Redesigning a nanobody against nitrogen regulatory protein PII

The target was nitrogen regulatory protein PII from Sphaerochaeta: MKKLEIIVSQAIDEDFLHDCKVLRVAQHYTKAVGVLGSGHSVPKMGDEIWPQLNNHYMIVVEDEEMEAIKRIVDNLRKTYPNEGIACFVSSVEAL

The starting nanobody, numbered sequentially along its chain: DVQLVESGGGLVQPGGSLRLSCAASESILLGGLMAWYRQGPGEQRELVAVISSDGPTYYADSVKGRFTISRDNAKNMVYLLMSNLRPEDTAVYYCNRLSRGPWGQGTQVTVSS

Every structure and outcome here is a computer's prediction of the interface, and none was measured in a lab.

Mutant 1. Carrying G31V/R97L/L98N, the complex was predicted to be far less stable than with the starting nanobody, the first working design. G31 had hydrogen-bonded through its backbone to target K78, R97 had rested on target T79, and L98 had lain against target D19 and V22, its backbone bonding to target H18. The mutant had no reliable pose. Polar asparagine may have been a poor substitute for leucine, though any of the edits could have contributed.

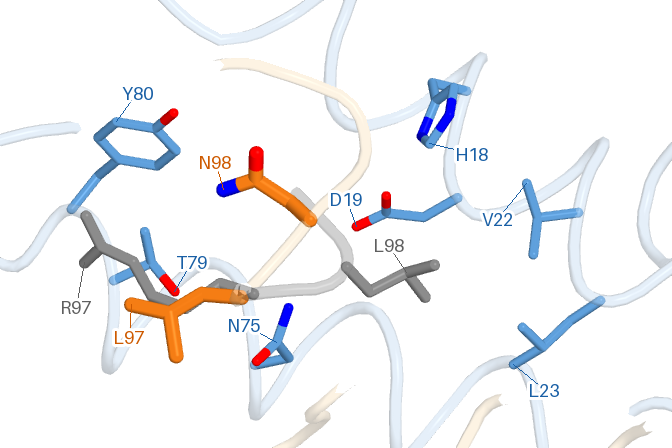
L98N and R97L overlaid on the earlier pose near target H18, D19, V22 and T79, with old side chains gray, new ones orange and target residues blue. The close-ups each come from a single predicted structure, whose polar contacts are dashed; the text counts only contacts that most of the models share.

Mutant 2. By the model's reckoning, the Y58P/R97Q/R100H variant was a weaker binder than the working design. Y58, in CDR2, had leaned on target L23 and hydrogen-bonded to target R71, while R100, in CDR3, had formed salt bridges with target E14 and D15. Proline lacks tyrosine's reach and hydroxyl, and histidine is mostly uncharged, but no dependable pose emerged to show what mattered.

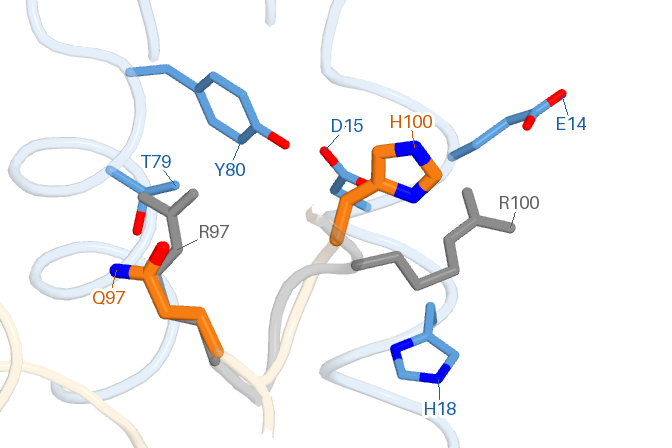
R100H and R97Q overlaid on the earlier pose near target E14, D15 and T79.

Mutant 3. With G31W/S52W/L98K in place, predicted binding fell sharply. G31 had been close enough for its backbone to bond to target K78, and S52 had grazed target R71. Two tryptophans may have crowded these small sites, and lysine put a charge where leucine had met target V22. The model could not place this mutant with confidence.

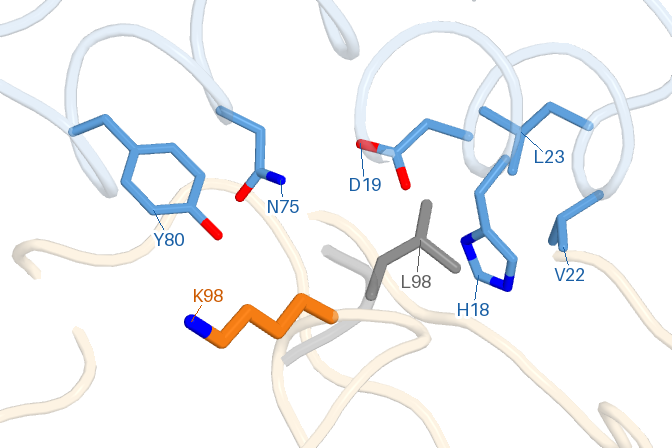
L98K overlaid on the earlier pose near target H18, D19, V22 and L23.

Mutant 4. The L33S/R97K/L98I variant lost much of its predicted affinity. L33, in CDR1, had packed against target R71 and N75, with a backbone hydrogen bond to the latter. Serine would cover much less of that surface. The CDR3 edits were chemically milder, but without a trustworthy pose they could not be cleared.

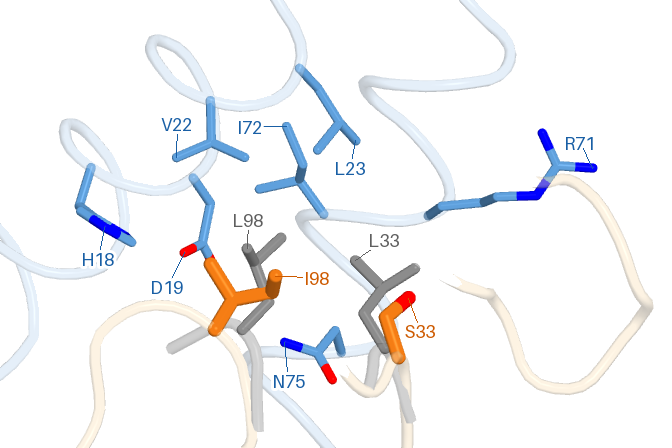
L98I and L33S overlaid on the earlier pose near target D19, V22, R71 and N75.

Mutant 5. With L33M/D54T/P56K installed, the nanobody was expected to be a far inferior binder. All three original residues had touched target R71, L33 and P56 by packing and D54 through a salt bridge. Removing the acid and adding a lysine plausibly made CDR2 less welcoming to an arginine, although the binding pose was left uncertain.

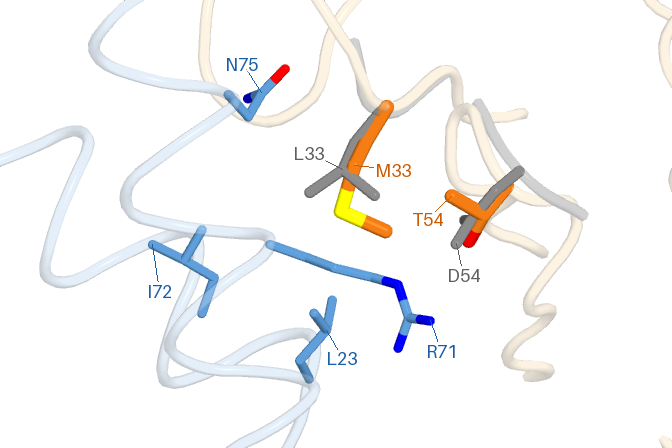
L33M and D54T overlaid on the earlier pose near target R71, I72 and N75.

Mutant 6. In the V50K variant, modelled recognition of the target was far poorer. V50, in CDR2, had only brushed target V22 and L23, yet this one edit left no convincing pose. A long, charged side chain probably fitted badly beside those hydrophobic residues. Even a light contact can mark a place with little tolerance for change.

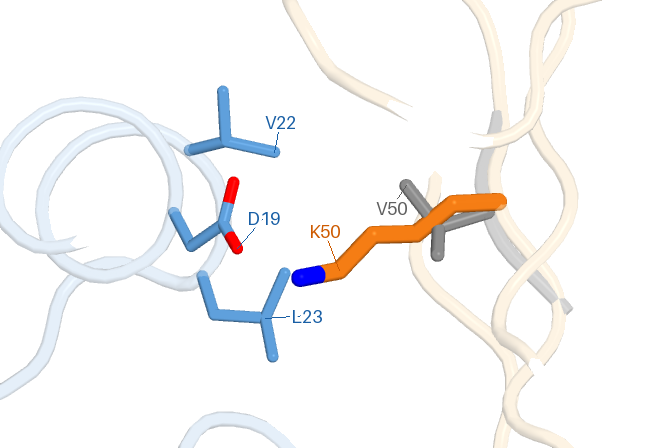
V50K overlaid on the earlier pose near target D19, V22 and L23.

Mutant 7. Carrying L33S/L98D/R100H, the complex appeared far less stable in the prediction. The edits shortened the side chain that had covered target R71 and N75, placed an acid where L98 had touched target D19, and removed the arginine paired with target E14 and D15. Repulsion from this acidic patch was plausible, but the pose was too uncertain to confirm it.

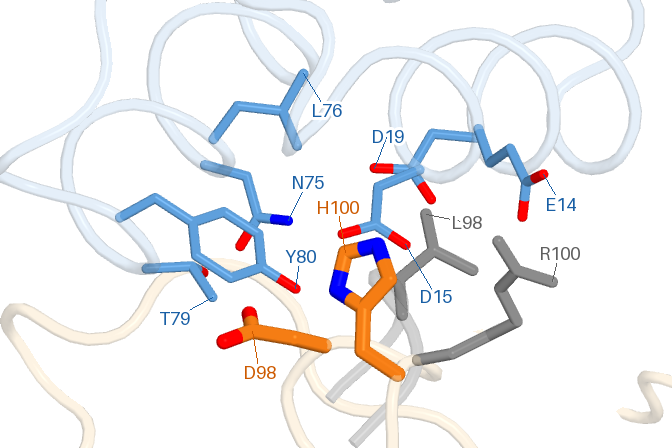
L98D and R100H overlaid on the earlier pose near target E14, D15 and D19.

Mutant 8. The model reckoned the L33I/D54W/L98R variant a weaker binder than the working design. Tryptophan could not replace D54's salt bridge to target R71, and isoleucine changed the shape presented to target R71 and N75. Arginine at 98 might have suited nearby target D19, but no clear pose or net benefit emerged. The starting sequence remained the working design.

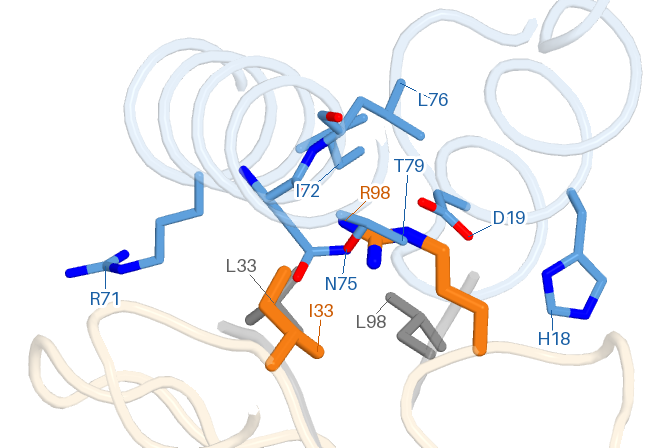
L98R and L33I overlaid on the earlier pose near target H18, D19, R71 and N75.

Mutant 9. With P56W in place, predicted binding rose sharply. Proline at this CDR2 position had touched only target R71, whereas tryptophan spread across target E67, A68 and R71. Its broad ring probably suited the small alanine and the long side chains flanking it on the helix. Binder S53 also gained a hydrogen bond to target K78, while those from binder Y58 to target R71 and from binder L98 to target H18 disappeared. This mutant became the working design.

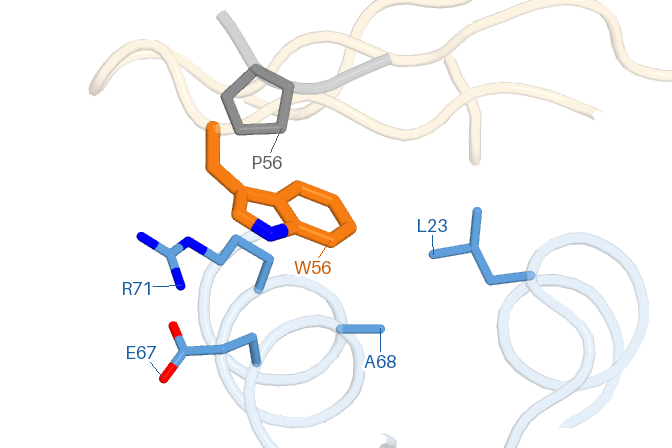
P56W with target L23, E67, A68 and R71.

Mutant 10. The L33Q variant suffered a large loss of predicted affinity against the new working design. Glutamine kept leucine's packing on target R71 and N75 and its backbone bond to the latter, and even added a hydrogen bond to the backbone of target R71. The contacts alone did not explain the loss. Perhaps shielding a polar amide from water cost more than the new bond repaid.

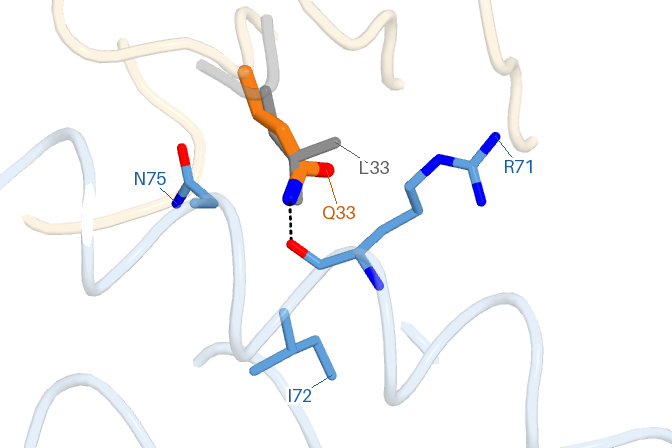
L33Q with target R71, I72 and N75.

Mutant 11. With L33D installed, the nanobody was predicted to be a much inferior binder. Aspartate still touched and bonded to target N75, but no longer packed on target R71 and formed no salt bridge with it. Binder W56 and L98 each picked up a hydrogen bond while losing their packing on target A68 and L23, respectively. Together with glutamine's result, this suggested that position 33 needed a hydrophobic side chain.

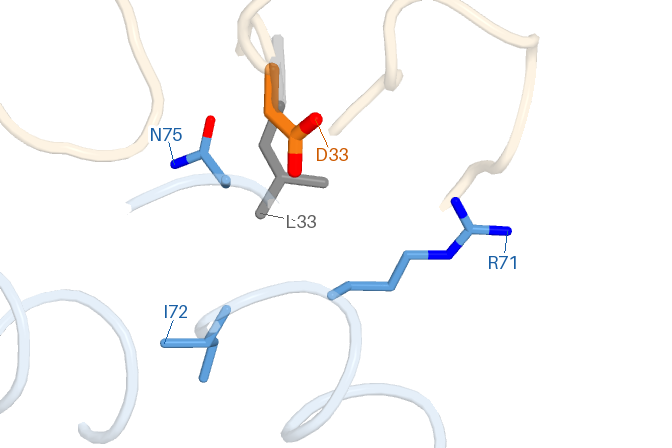
L33D with target R71, I72 and N75.

Mutant 12. In the L30S/G31A/R100N variant, computed recognition of the target was better. In CDR1, S30 grazed target K78 where leucine had made no lasting contact, and A31 extended glycine's light touch on that lysine to target N75 and T79. N100 traded arginine's salt bridge to target D15 and packing on target H18 for a hydrogen bond to target Y80. Binder S99 lost its bond to target N75. These small exchanges pointed to no clear cause, and all three edits entered the working design.

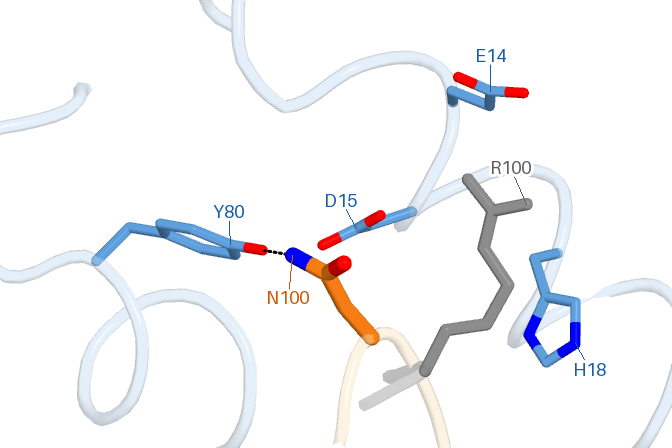
R100N with target E14, D15, H18 and Y80.

Mutant 13. Carrying L29F/A31G/N100R, the modelled complex appeared about as stable as with the working design. Position 29 made no steady contact with either side chain, and G31 only brushed target K78. The restored R100 formed salt bridges with target E14 and D15 in place of the bond to target Y80, while binder W56 and L98 both lost contact with target L23. Gains and losses may have cancelled, and the edits were not kept.

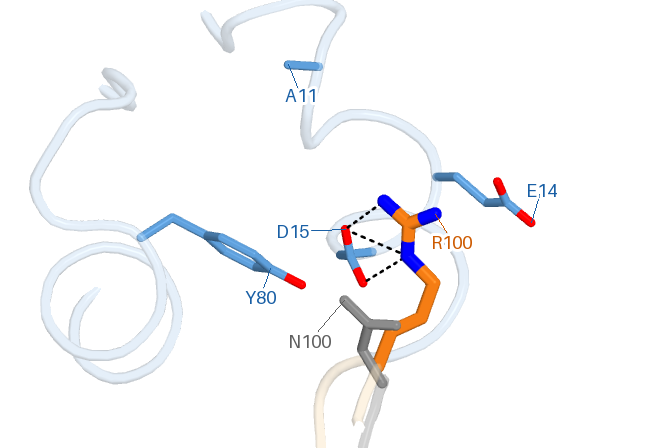
N100R with target A11, E14, D15 and Y80.

Mutant 14. By the model's estimate, the W56F variant was a weaker binder. Phenylalanine still lay against target E67, A68 and R71, but missed target L23, which tryptophan also reached in the working design. Binder N100 lost its bond to target Y80, and binder S99 regained its bond to target N75. The smaller ring probably covered the site less fully, and tryptophan stayed.

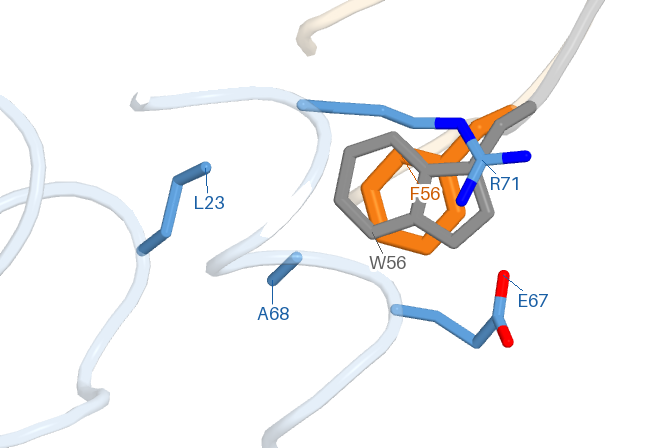
W56F with target L23, E67, A68 and R71.

Mutant 15. With L33H/L98V/N100Q in place, predicted binding dropped steeply. Histidine put another polar group where L33 had met target R71 and N75, valine shortened the side chain spanning target D19, V22 and L23, and glutamine lengthened the one bonded to target Y80. No reliable pose was found. The result fitted a preference for leucine at 33 and 98 without isolating either.

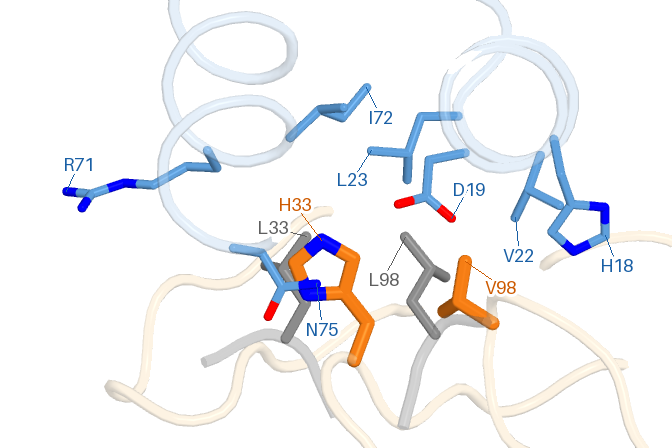
L33H and L98V overlaid on the earlier pose near target D19, V22, L23, R71 and N75.

Mutant 16. The S30D/G32E/N100L variant gained predicted affinity. G32 had only skimmed target N75 and K78, but glutamate packed on both and formed a salt bridge with the lysine, despite lying near the like-charged target D74. L100 gave up the bond to target Y80 to rest on target H18, and D30 made no lasting contact. Binder S52, Y58 and S99 gained hydrogen bonds to target R71, the L23 backbone and N75, respectively, while binder W56 left target L23. All three edits were carried forward, with the credit undivided.

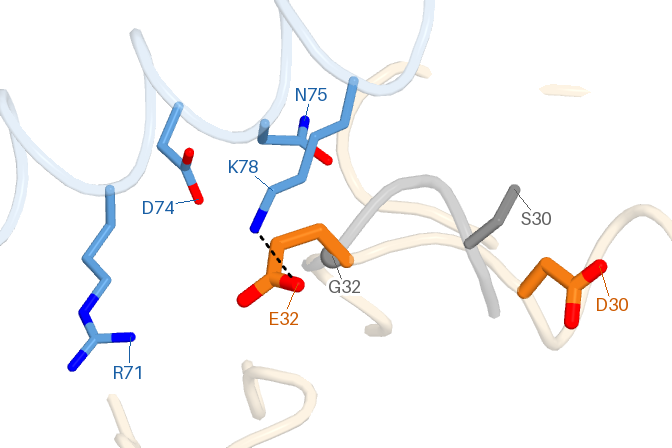
G32E and S30D with target R71, D74, N75 and K78.

Mutant 17. With E32H installed, the nanobody was expected to be inferior to the new working design. Histidine kept the packing on target N75 and K78 and replaced the close approach of like charges with a hydrogen bond to target D74. However, the salt bridge to target K78 was gone, as was binder S52's bond to target R71. Pairing with the lysine seemed to be worth more than relieving the repulsion.

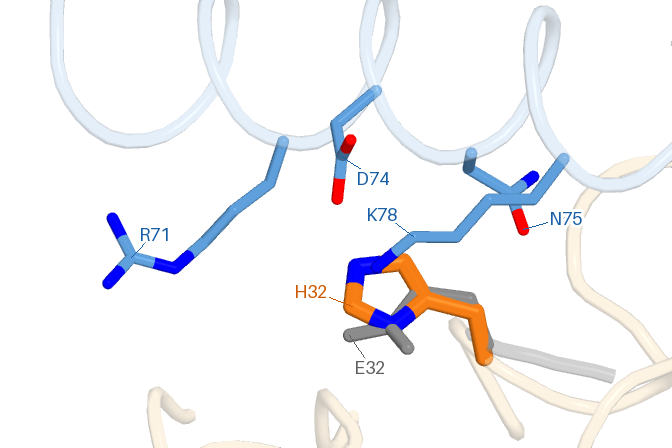
E32H with target R71, D74, N75 and K78.

Mutant 18. In the W56R variant, predicted recognition was far poorer. Arginine made a salt bridge with target E67, but gave up tryptophan's packing on target E67, A68 and R71 and brought a positive charge close to the last of these. Binder E32 switched its salt bridge from target K78 to R71, and binder Y58 lost its bond to the backbone of target L23. One new ion pair apparently could not replace a broad aromatic surface.

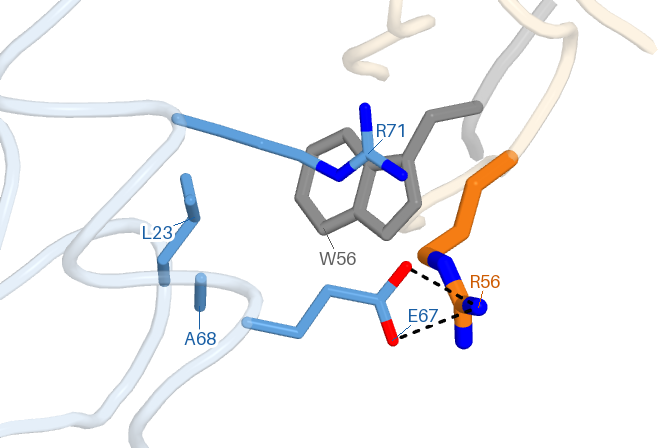
W56R with target L23, E67, A68 and R71.

Mutant 19. Carrying E32H/V50Y/W56E, the complex was predicted to be far less stable. The edits removed the acid paired with target K78, put a bulky ring where V50 had packed on target L23, and swapped tryptophan for an acid near target E67. The pose was unreliable, so their shares were unknown, although E32H alone had already been unfavorable.

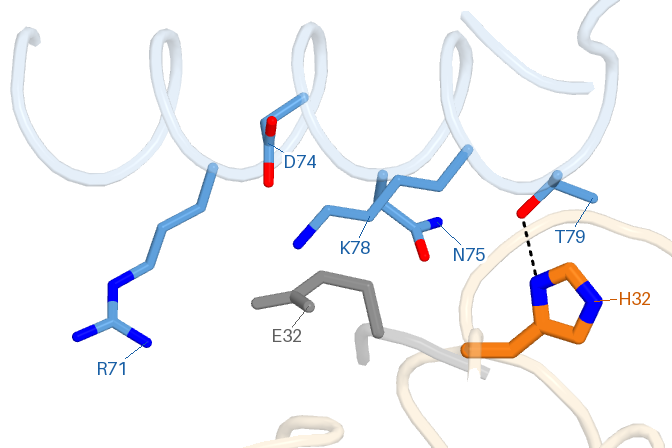
E32H overlaid on the earlier pose near target D74, N75 and K78.

The best design overall was mutant 16, which differed from the start by L30D/G31A/G32E/P56W/R100L. It had a confidently modelled interface and was predicted to bind far better than the starting nanobody.

Its sequence was: DVQLVESGGGLVQPGGSLRLSCAASESILDAELMAWYRQGPGEQRELVAVISSDGWTYYADSVKGRFTISRDNAKNMVYLLMSNLRPEDTAVYYCNRLSLGPWGQGTQVTVSS

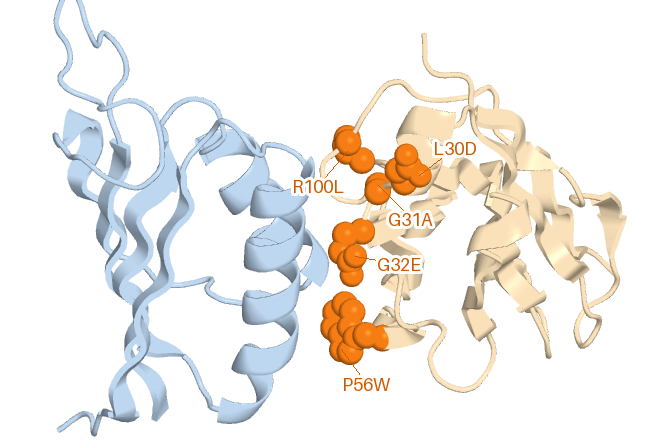
The whole final complex, with the target pale blue, the binder pale orange and side chains that differ from the start as orange spheres.

The predictions favored a binder that covered the target helix running from E67 to K78. Single edits gave the firmest lessons: a large aromatic at binder position 56, where tryptophan beat proline, phenylalanine and arginine; leucine at 33, over glutamine or aspartate, against target R71 and N75; and glutamate at 32, over histidine, to pair with target K78. Binder D54 and S52 added a salt bridge and a hydrogen bond to target R71, though neither was tested alone.

Across target D19, V22 and L23, the favored design offered largely hydrophobic side chains: framework L47, V50, Y58 and L98. Binder S99 hydrogen-bonded to target D19 and N75. Position 100 looked more flexible, with arginine, asparagine and leucine all appearing in well-rated designs. The predictions argued against polar residues at 33, lysine at 50 and arginine at 56, and, less firmly, against replacing L98, which was only ever changed alongside other positions. Above all, they discouraged giving up hydrophobic coverage for an extra hydrogen bond or salt bridge.